The target is a DUF493 domain-containing protein from Marispirochaeta.

Target sequence: MQDPADPDYPEGMNDSPQILYPARIMMKVIMSAKETEEENRRRIHDTVAPLGYQPSGFSSRLSRKGRWMSISFFAEVESNSALQKLYQTLAELPGAQVVL

Starting nanobody, numbered sequentially along the chain: EVQLVESGGGLVQPGGSLRLSCAASGFTFSSYGMAWFRQAPGKEREGVSGIILRIGLAYYADSVKGRFTISSDNAKNTVYLQMNSLRPEDTAVYYCARGNLKAGRPGFVPLYEYWGKGTLVTVSS

Structure prediction before any mutation:
């Protein structure tokens, strides 16, 4: 799993002041590395497309032991409630372990 | 009923240390993300640190990296915040919060459903 001493938060992510919407938000999904990066990217895309998102800027990193893959991407989010829904929707994705 | 009870706050001199505790009950502890937030007088509540217990992932605000350490004791359903090298600007009420089963973003308050009452930390020269 991802090294706890190496968090991958976007620069400027801070709860004070609040997020100014519309915002380009970096999302990170921790997924099983049993699937390829390409397959996991497709699963994320298909999960968020019904909500109207076109995720971009995909990148990934394997955990130190190779069991997990973190996939980062950007989404254009319009509000706190939209961001909250995006988190909930991604959390329901089969194979998703954590959404950050 | 979900309950989060913070303790360990107090008055400390700059450069000192404190350990905050958050005793949790009413839910399956290891299934959730937990976080510490703080709020200084006249300021917005800000995220300090978070932990996703299921996978052992910890996050820190830039202002506390290297000084604060989040940890847990799953047998006691307790999350800790070890605060070292304290500064006057760390003075705040510290809150423990529980996030979603699989989701956590330290600093994104709407994702956190349950909150403790807070414990005051005062760092005074």
């Amino acid at each position: 799993m991802q090294d706890p001493a190496d968090p991958d938060y976007p620069e400027g992510m801070n709860d004070s002041p609040q997020i100014l919407y519309p915002a380009r938000i970096m999302m990170k999904v921790i997924m099983s590395a049993k699937e390829t990066e390409e397959e996991n990217r497709r699963r994320i895309h298909d999960t968020v497309a019904p909500l109207g998102y076109q995720p971009s800027g995909f990148s990934s990193r394997l955990s130190r032991k190779g069991r997990w893959m973190s996939i980062s991407f950007f989404a254009e989010v319009e509000s706190n409630s939209a961001l909250q829904k995006l988190y909930q929707t991604l959390a329901e994705l089969p194979g998703a372990q954590v959404v950050l | 009923e979900v309950q989060l009870v913070e303790s360990g706050g107090g008055l400390v001199q700059p450069g000192g240390s404190l350990r905050l505790s958050c005793a949790a009950s009413g839910f399956t502890f290891s299934s959730y993300g937990m976080a510490w937030f703080r709020q200084a007088p006249g300021k917005e509540r800000e995220g300090v640190s978070g932990i996703i217990l299921r996978i052992g992932l910890a996050y820190y605000a830039d202002s506390v990296k290297g000084r604060f350490t989040i940890s847990s004791d799953n047998a006691k359903n307790t999350v800790y915040l070890q605060m070292n090298s304290l500064r006057p600007e760390d003075t705040a009420v510290y809150y423990c919060a529980r996030g979603n089963l699989k989701a956590g973003r330290p600093g994104f308050v709407p994702l956190y459903e349950y909150w403790g009452k807070g414990t005051l930390v005062t760092v005074s020269s």

Every structure here is computed, and every statement about binding comes from a prediction rather than a measurement.

Let's talk about Ile55Phe and Gly107Lys, our first trial, with the starting design as the reference. The binder's Ile55, in the CDR2 loop, rests against the target's Val98, while Gly107, in CDR3, has no steady partner. The pair is predicted to hurt binding, and no reliable pose emerges. The ring may be too bulky or the loop may need glycine's flexibility, but we can't separate the two.

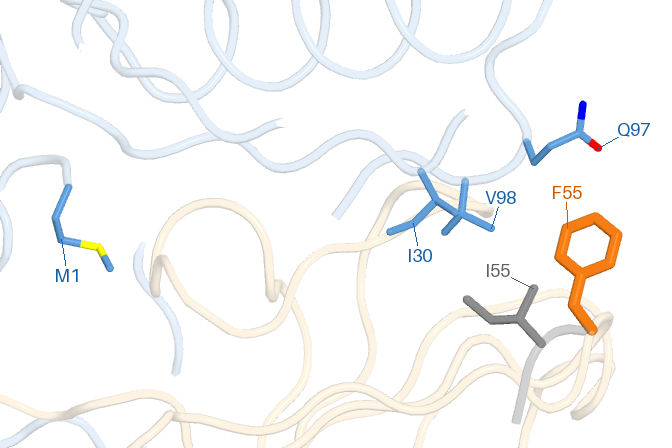
Ile55Phe near the target's Ile30, Gln97 and Val98, with the old side chain gray, the new one orange and target residues blue. These views use one predicted model apiece and draw its polar contacts as dashes; a bond that most other predictions lack is treated as absent in the text.

Next come Ile52Trp and Gly107Leu. Ile52, in CDR2, lies against Val98 and Leu100 on a target strand, and Gly107 again has no lasting contact. Carrying both, the binder is predicted to be impaired relative to the reference. Its placement is uncertain. Tryptophan may be oversized here, though the loss of Gly107 is now a recurring suspect.

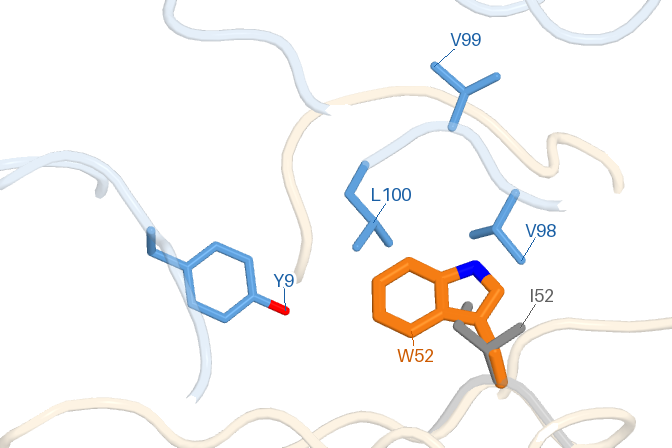
Ile52Trp beside the target's Val98, Val99 and Leu100.

Now take Tyr59Phe and Gly104Asp. Tyr59, in CDR2, touches the target's Leu100, and Gly104, in CDR3, forms a backbone-to-backbone hydrogen bond with its Val99. This variant behaves in the prediction as a compromised binder, without a dependable pose. Removing a hydroxyl is a modest change, so I suspect the charged side chain added where the backbones meet.

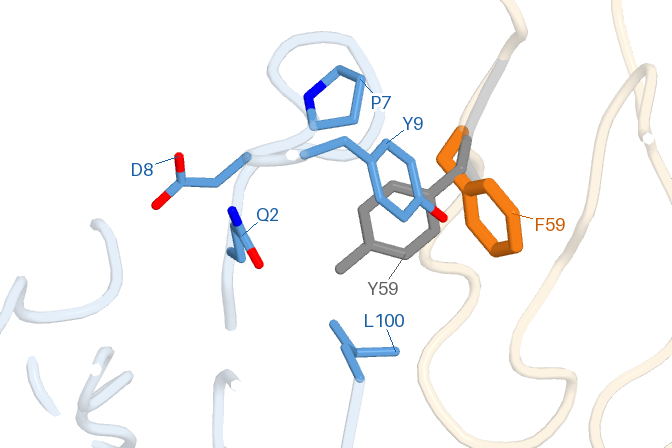
Tyr59Phe with the target's Asp8, Tyr9 and Leu100.

Ala103Gly and Phe108Glu both sit in CDR3. Ala103 touches the target's Tyr87, and Phe108 nestles among its Ile19, Asn80, Leu83 and Tyr87. The predicted binding call is a loss, and the model can't settle on a complex. Both mutations remove nonpolar surface, and burying glutamate in a largely greasy pocket is probably costly.

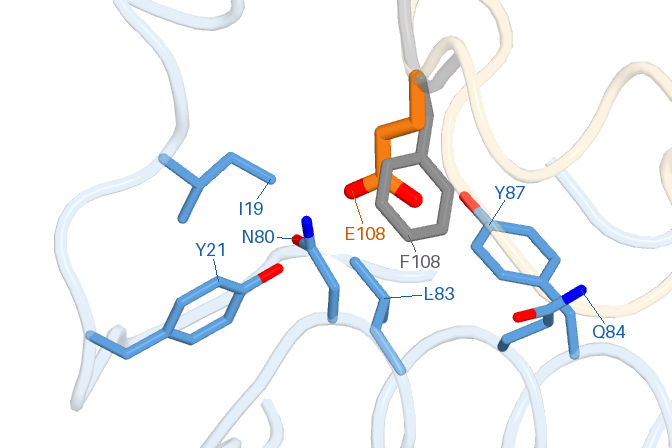
Phe108Glu among the target's Ile19, Asn80, Leu83 and Tyr87.

The Gly104Arg variant is built from the reference with just one change, at the glycine that pairs with the target's Val99. It is predicted to be the weaker binder and has no trustworthy pose. Both charges have now fared poorly here, which suggests that the backbones approach too closely to leave room for a side chain.

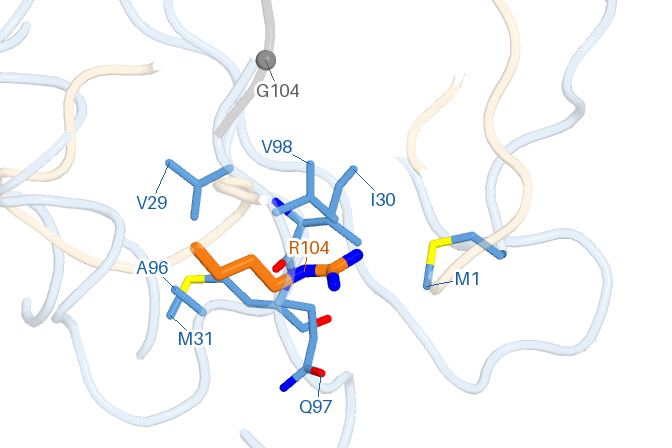
Gly104Arg with the target's Ile30, Gln97 and Val98.

Let's talk about Phe108Met, replacing the ring that sits among the target's Ile19, Asn80, Leu83 and Tyr87. Predicted binding hardly changes, so we keep the reference. In a shifted pose, Met108 holds on to Tyr87 and reaches the target's Asp15 and Ile25. This pocket seems to accept a sizeable nonpolar side chain, aromatic or not.

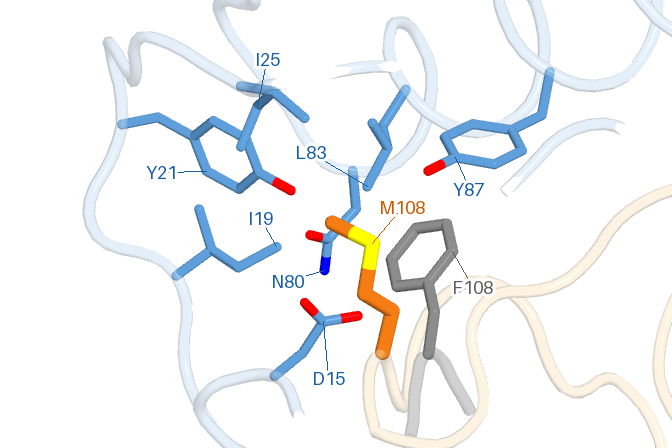
Phe108Met among the target's Asp15, Ile19, Ile25, Leu83 and Tyr87.

Ile52Phe changes the residue lying on the target's Val98 and Leu100. Carrying it, the binder is improved in predicted binding and becomes our new reference. The pose adjusts, but Phe52 has the same partners, so the contacts alone don't explain the gain. A flat ring may cover those two aliphatic side chains better, while tryptophan may have gone too far.

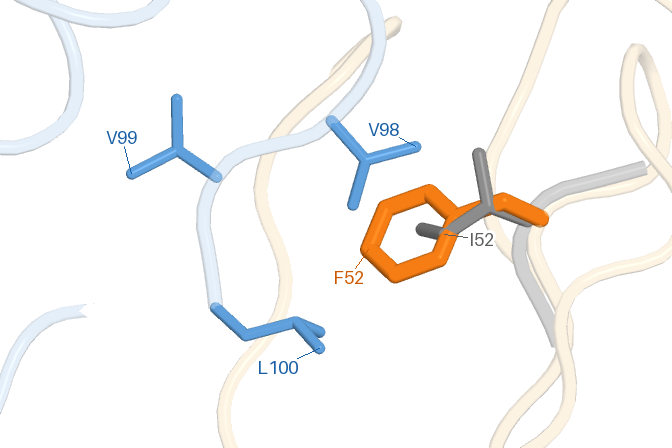
Ile52Phe against the target's Val98, Val99 and Leu100.

Now consider Ala103Val and Pro106Leu in CDR3. Ala103 touches the target's Tyr87, whereas Pro106 has no steady contact. The variant is modelled as an improved binder, and both mutations carry forward. As the pose shifts, Val103 bridges the target's Tyr87 and Val99, and Leu106 still finds no partner. Valine plausibly fills a hydrophobic gap between helix and strand, although removing proline could also reshape the loop.

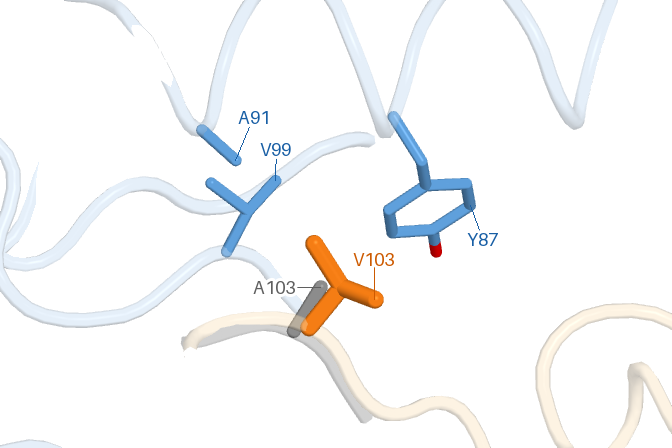
Ala103Val with the target's Tyr87, Ala91 and Val99.

The next trial pairs Val103Ser with Arg105Asp. Val103 makes that bridge, while Arg105, also in CDR3, leans on the target's Tyr87 and hydrogen-bonds to both it and the backbone of Met26. The predicted call is a large loss, with no convincing pose. A nonpolar contact becomes polar and a charge is reversed, and either could be responsible.

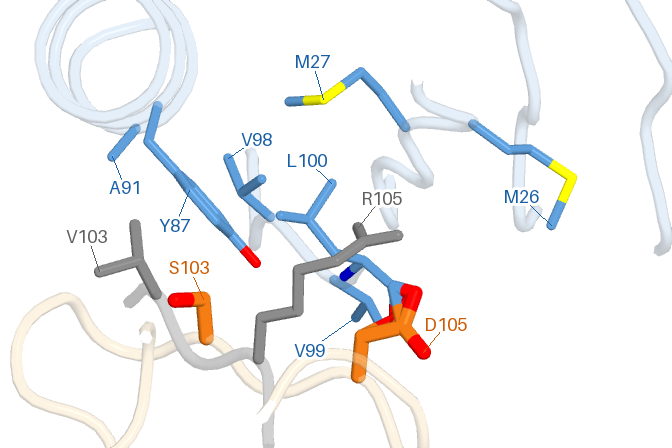
Val103Ser and Arg105Asp near the target's Met26, Tyr87 and Val99.

We build Leu57Tyr and Arg105Leu from the reference. Leu57, in CDR2, now only grazes the target's Val98, and Arg105 holds its Met26 and Tyr87. This is predicted to be the weaker binder. Tyr57 reaches the target's Ile30 and Leu100, while Leu105 stays against Tyr87 without the hydrogen bonds. The pose moves, and the binder's Val103, Phe108 and Pro110 each lose a contact. The new packing apparently doesn't make up for a looser CDR3.

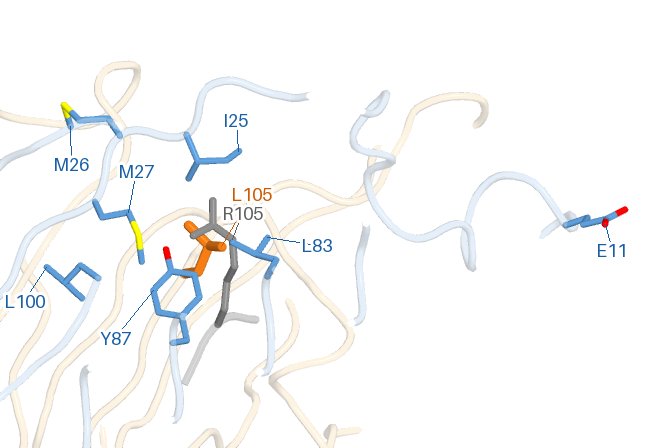
Arg105Leu with the target's Met26, Tyr87 and Leu100.

Let's talk about Tyr59Gln and Leu111Gly. Tyr59 touches the target's Leu100, and Leu111, in CDR3, touches its Tyr87. They make little difference to predicted binding, and the reference stays. Gln59 still reaches Leu100, Gly111 loses contact, and a shift in pose trades several neighboring contacts for others. Neither original side chain looks essential.

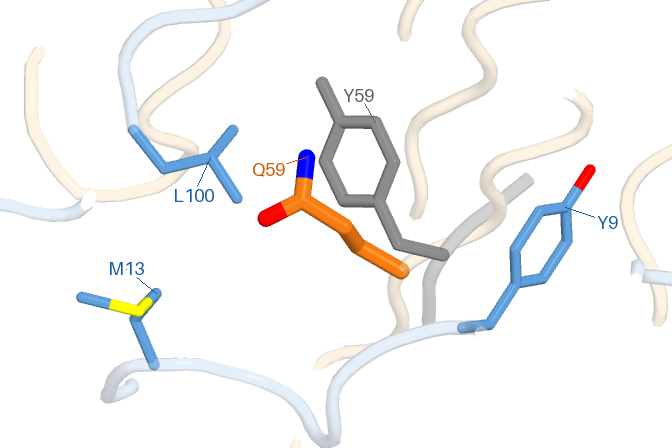
Tyr59Gln near the target's Tyr9, Met13 and Leu100.

Next are Arg54Tyr and Lys102Val. Arg54, in CDR2, hydrogen-bonds to the target's Gln97. Lys102, in CDR3, bonds to the backbone of the target's Ala91 and Ala96, touches Ala91 and Gln97, and pairs its own backbone with Val99. Carrying these mutations, the binder is severely impaired in predicted binding and can't be placed reliably. Valine has no amine to offer backbone carbonyls, a likely cost, though the Arg54 change may contribute.

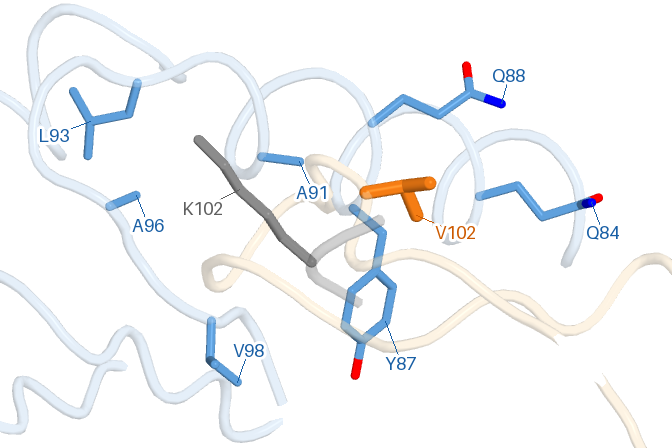
Lys102Val with the target's Tyr87, Ala91 and Ala96.

Now we try Ile55Met and Leu101Asn. Ile55 rests on the target's Val98, and Leu101, in CDR3, has no regular partner. The variant behaves as an improved binder in the prediction and takes over as the reference. Met55 spreads across the target's Gln97 and Val98, and Asn101 just brushes Gln97. Flexible methionine may fit this strand better, though the credit can't be divided. Notice that the shifted pose loses Arg54's hydrogen bonds, so they seem dispensable.

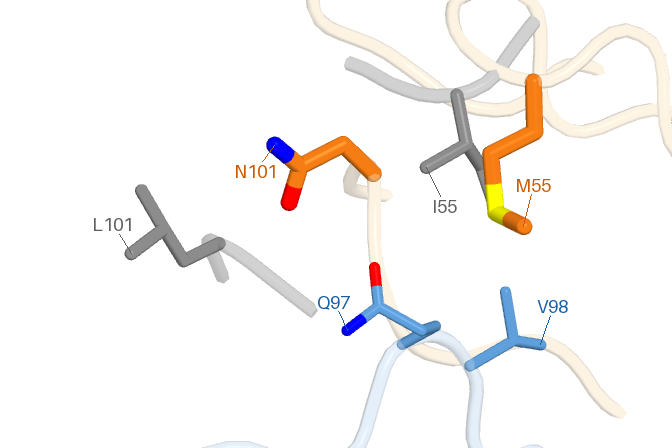
Ile55Met and Leu101Asn beside the target's Gln97 and Val98.

Phe52Ile and Arg105Asp revisit familiar positions. Phe52 covers the target's Val98 and Leu100, and Arg105 bonds to its Met26 and Tyr87. The computed binding call is essentially no change, so neither is kept. Ile52 touches only Val98, while Asp105 gives up Met26 but still leans on and bonds to Tyr87. In the altered pose, the binder's Arg54 regains the target's Gln97 backbone and its Val109 meets the target's Tyr9, perhaps compensating. Aspartate can evidently be tolerated, which points toward Val103Ser in the earlier pairing, although the background differs.

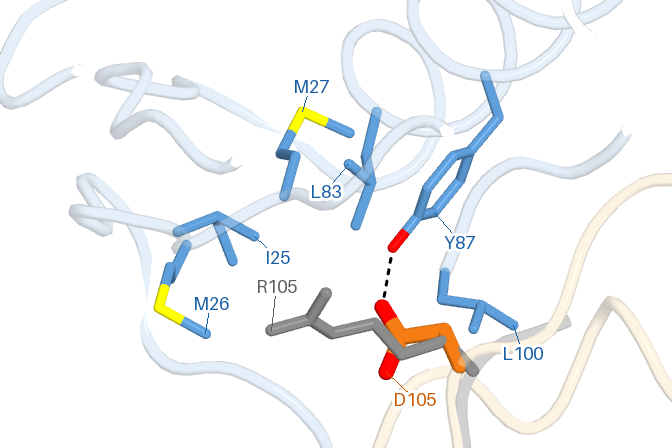
Arg105Asp with the target's Met26, Tyr87 and Leu100.

We next build Asn100Leu and Arg105Lys from the reference. The binder's Asn100, in CDR3, has no steady contact, and Arg105 still engages the target's Met26 and Tyr87. This is predicted to be the stronger binder, and it becomes the reference. The new leucine lies against Gln84 and Gln88 on the target's helix. Lys105 keeps the Met26 backbone bond and swaps Tyr87 for the target's Leu100, as the pose shifts and Met55 reaches the target's Ile30. Added helix coverage is a plausible reason, but neither mutation is tested alone.

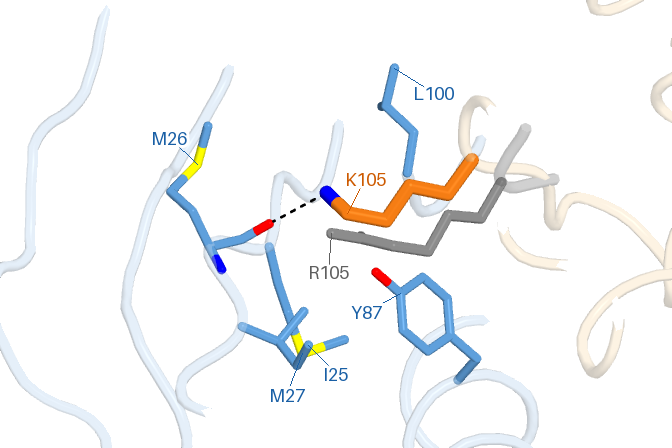
Arg105Lys with the target's Met26, Tyr87 and Leu100.

Let's talk about Leu100Ile and Pro110Thr. The binder's Leu100 lies on the target's Gln84 and Gln88. Pro110, in CDR3, fits against the target's Ile19, Asn80 and Leu83, with a backbone hydrogen bond to Gln84. The pair is predicted to hurt binding badly, leaving no credible pose. Isoleucine's earlier branch may fit poorly, or the loop may miss proline's rigid ring.

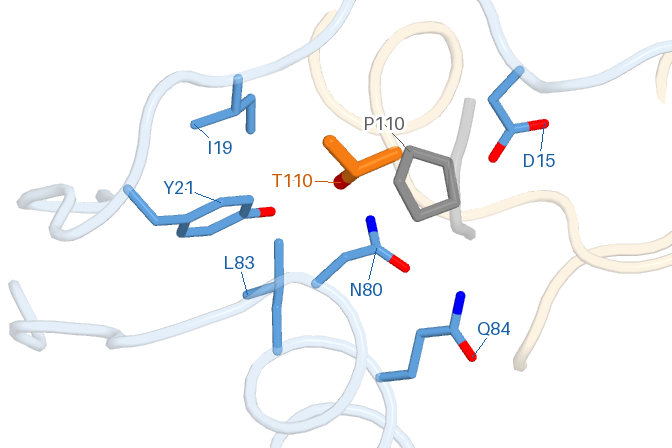
Pro110Thr among the target's Ile19, Asn80, Leu83 and Gln84.

Now take Met55Phe and Lys102Glu. Met55 sits among the target's Ile30, Trp68 and Val98, and Lys102 holds the backbone at its Ala91, Ala96 and Val99. Carrying both, the binder is greatly impaired in predicted binding, and its pose is undetermined. Glutamate would likely repel the carbonyls that lysine satisfies. Still, Phe55 has now appeared twice in weaker variants, so it may share the blame.

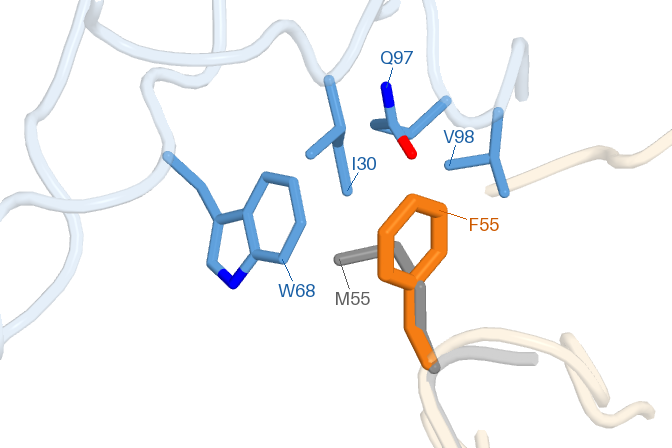
Met55Phe among the target's Ile30, Trp68 and Val98.

Here is Pro110Thr alone, replacing the ring that touches the target's Ile19, Asn80 and Leu83 beside the Gln84 bond. The variant is modelled as a severely compromised binder. In a shifted pose, Thr110 keeps Asn80 and the backbone bond, and even adds a hydrogen bond to Gln84, but loses Ile19 and Leu83. Proline's nonpolar fit and rigidity probably matter more than that bond. This mutation could also account for the earlier loss, leaving Leu100Ile unjudged.

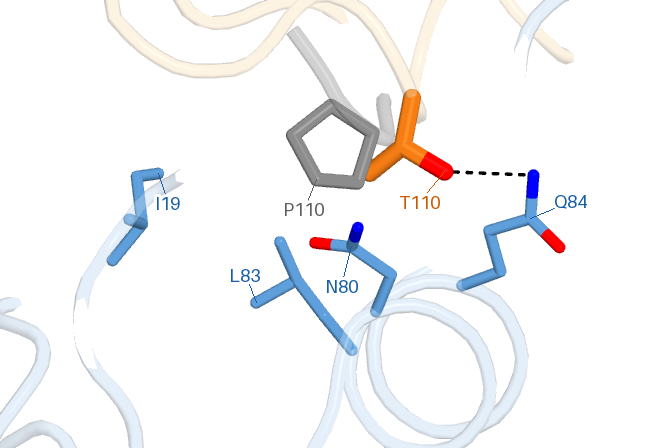
Pro110Thr with the target's Ile19, Asn80, Leu83 and Gln84.

Our best design therefore carries Ile52Phe, Ile55Met, Asn100Leu, Leu101Asn, Ala103Val, Arg105Lys and Pro106Leu. It is predicted to bind far better than the start, with a confidently modelled interface.

Final sequence: EVQLVESGGGLVQPGGSLRLSCAASGFTFSSYGMAWFRQAPGKEREGVSGIFLRMGLAYYADSVKGRFTISSDNAKNTVYLQMNSLRPEDTAVYYCARGLNKVGKLGFVPLYEYWGKGTLVTVSS

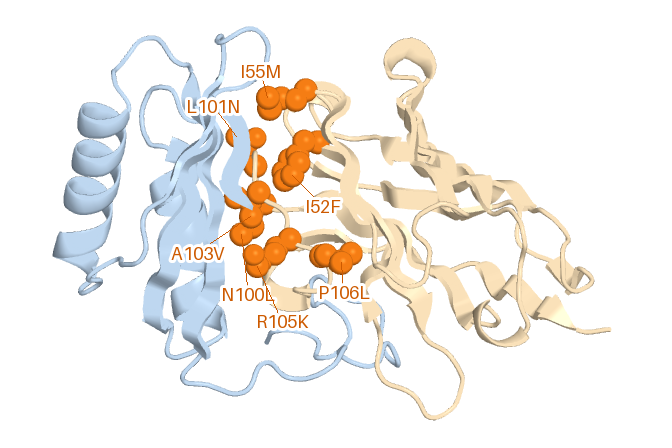
The final complex, with the target pale blue, the binder pale orange and side chains that differ from the start as orange spheres.

So what does this target want? The predictions favor a CDR3 that pairs with the target's Val99 backbone through Lys102 and Gly104, with lysine's amine reaching the backbone at Ala91 and Ala96. Against the target's helix and nearby Ile19, they favor nonpolar binder residues: leucine at 100, valine at 103, phenylalanine or methionine at 108, and proline at 110. Binder position 105 is more permissive, but seems best served by a side chain that can hydrogen-bond, such as lysine reaching the target's Met26. In CDR2, Phe52 and flexible Met55 cover the hydrophobic surface around the target's Val98, while positions 59 and, in CDR3, 111 look forgiving.

The clearest things to avoid, according to the predictions, are a bulky side chain at binder position 104 and trading Pro110 for threonine. On evidence from paired mutations only, they also argue against replacing Lys102 or Gly107, putting serine or glycine at 103, placing an acid at 104 or 108, and using tryptophan at 52 or phenylalanine at 55.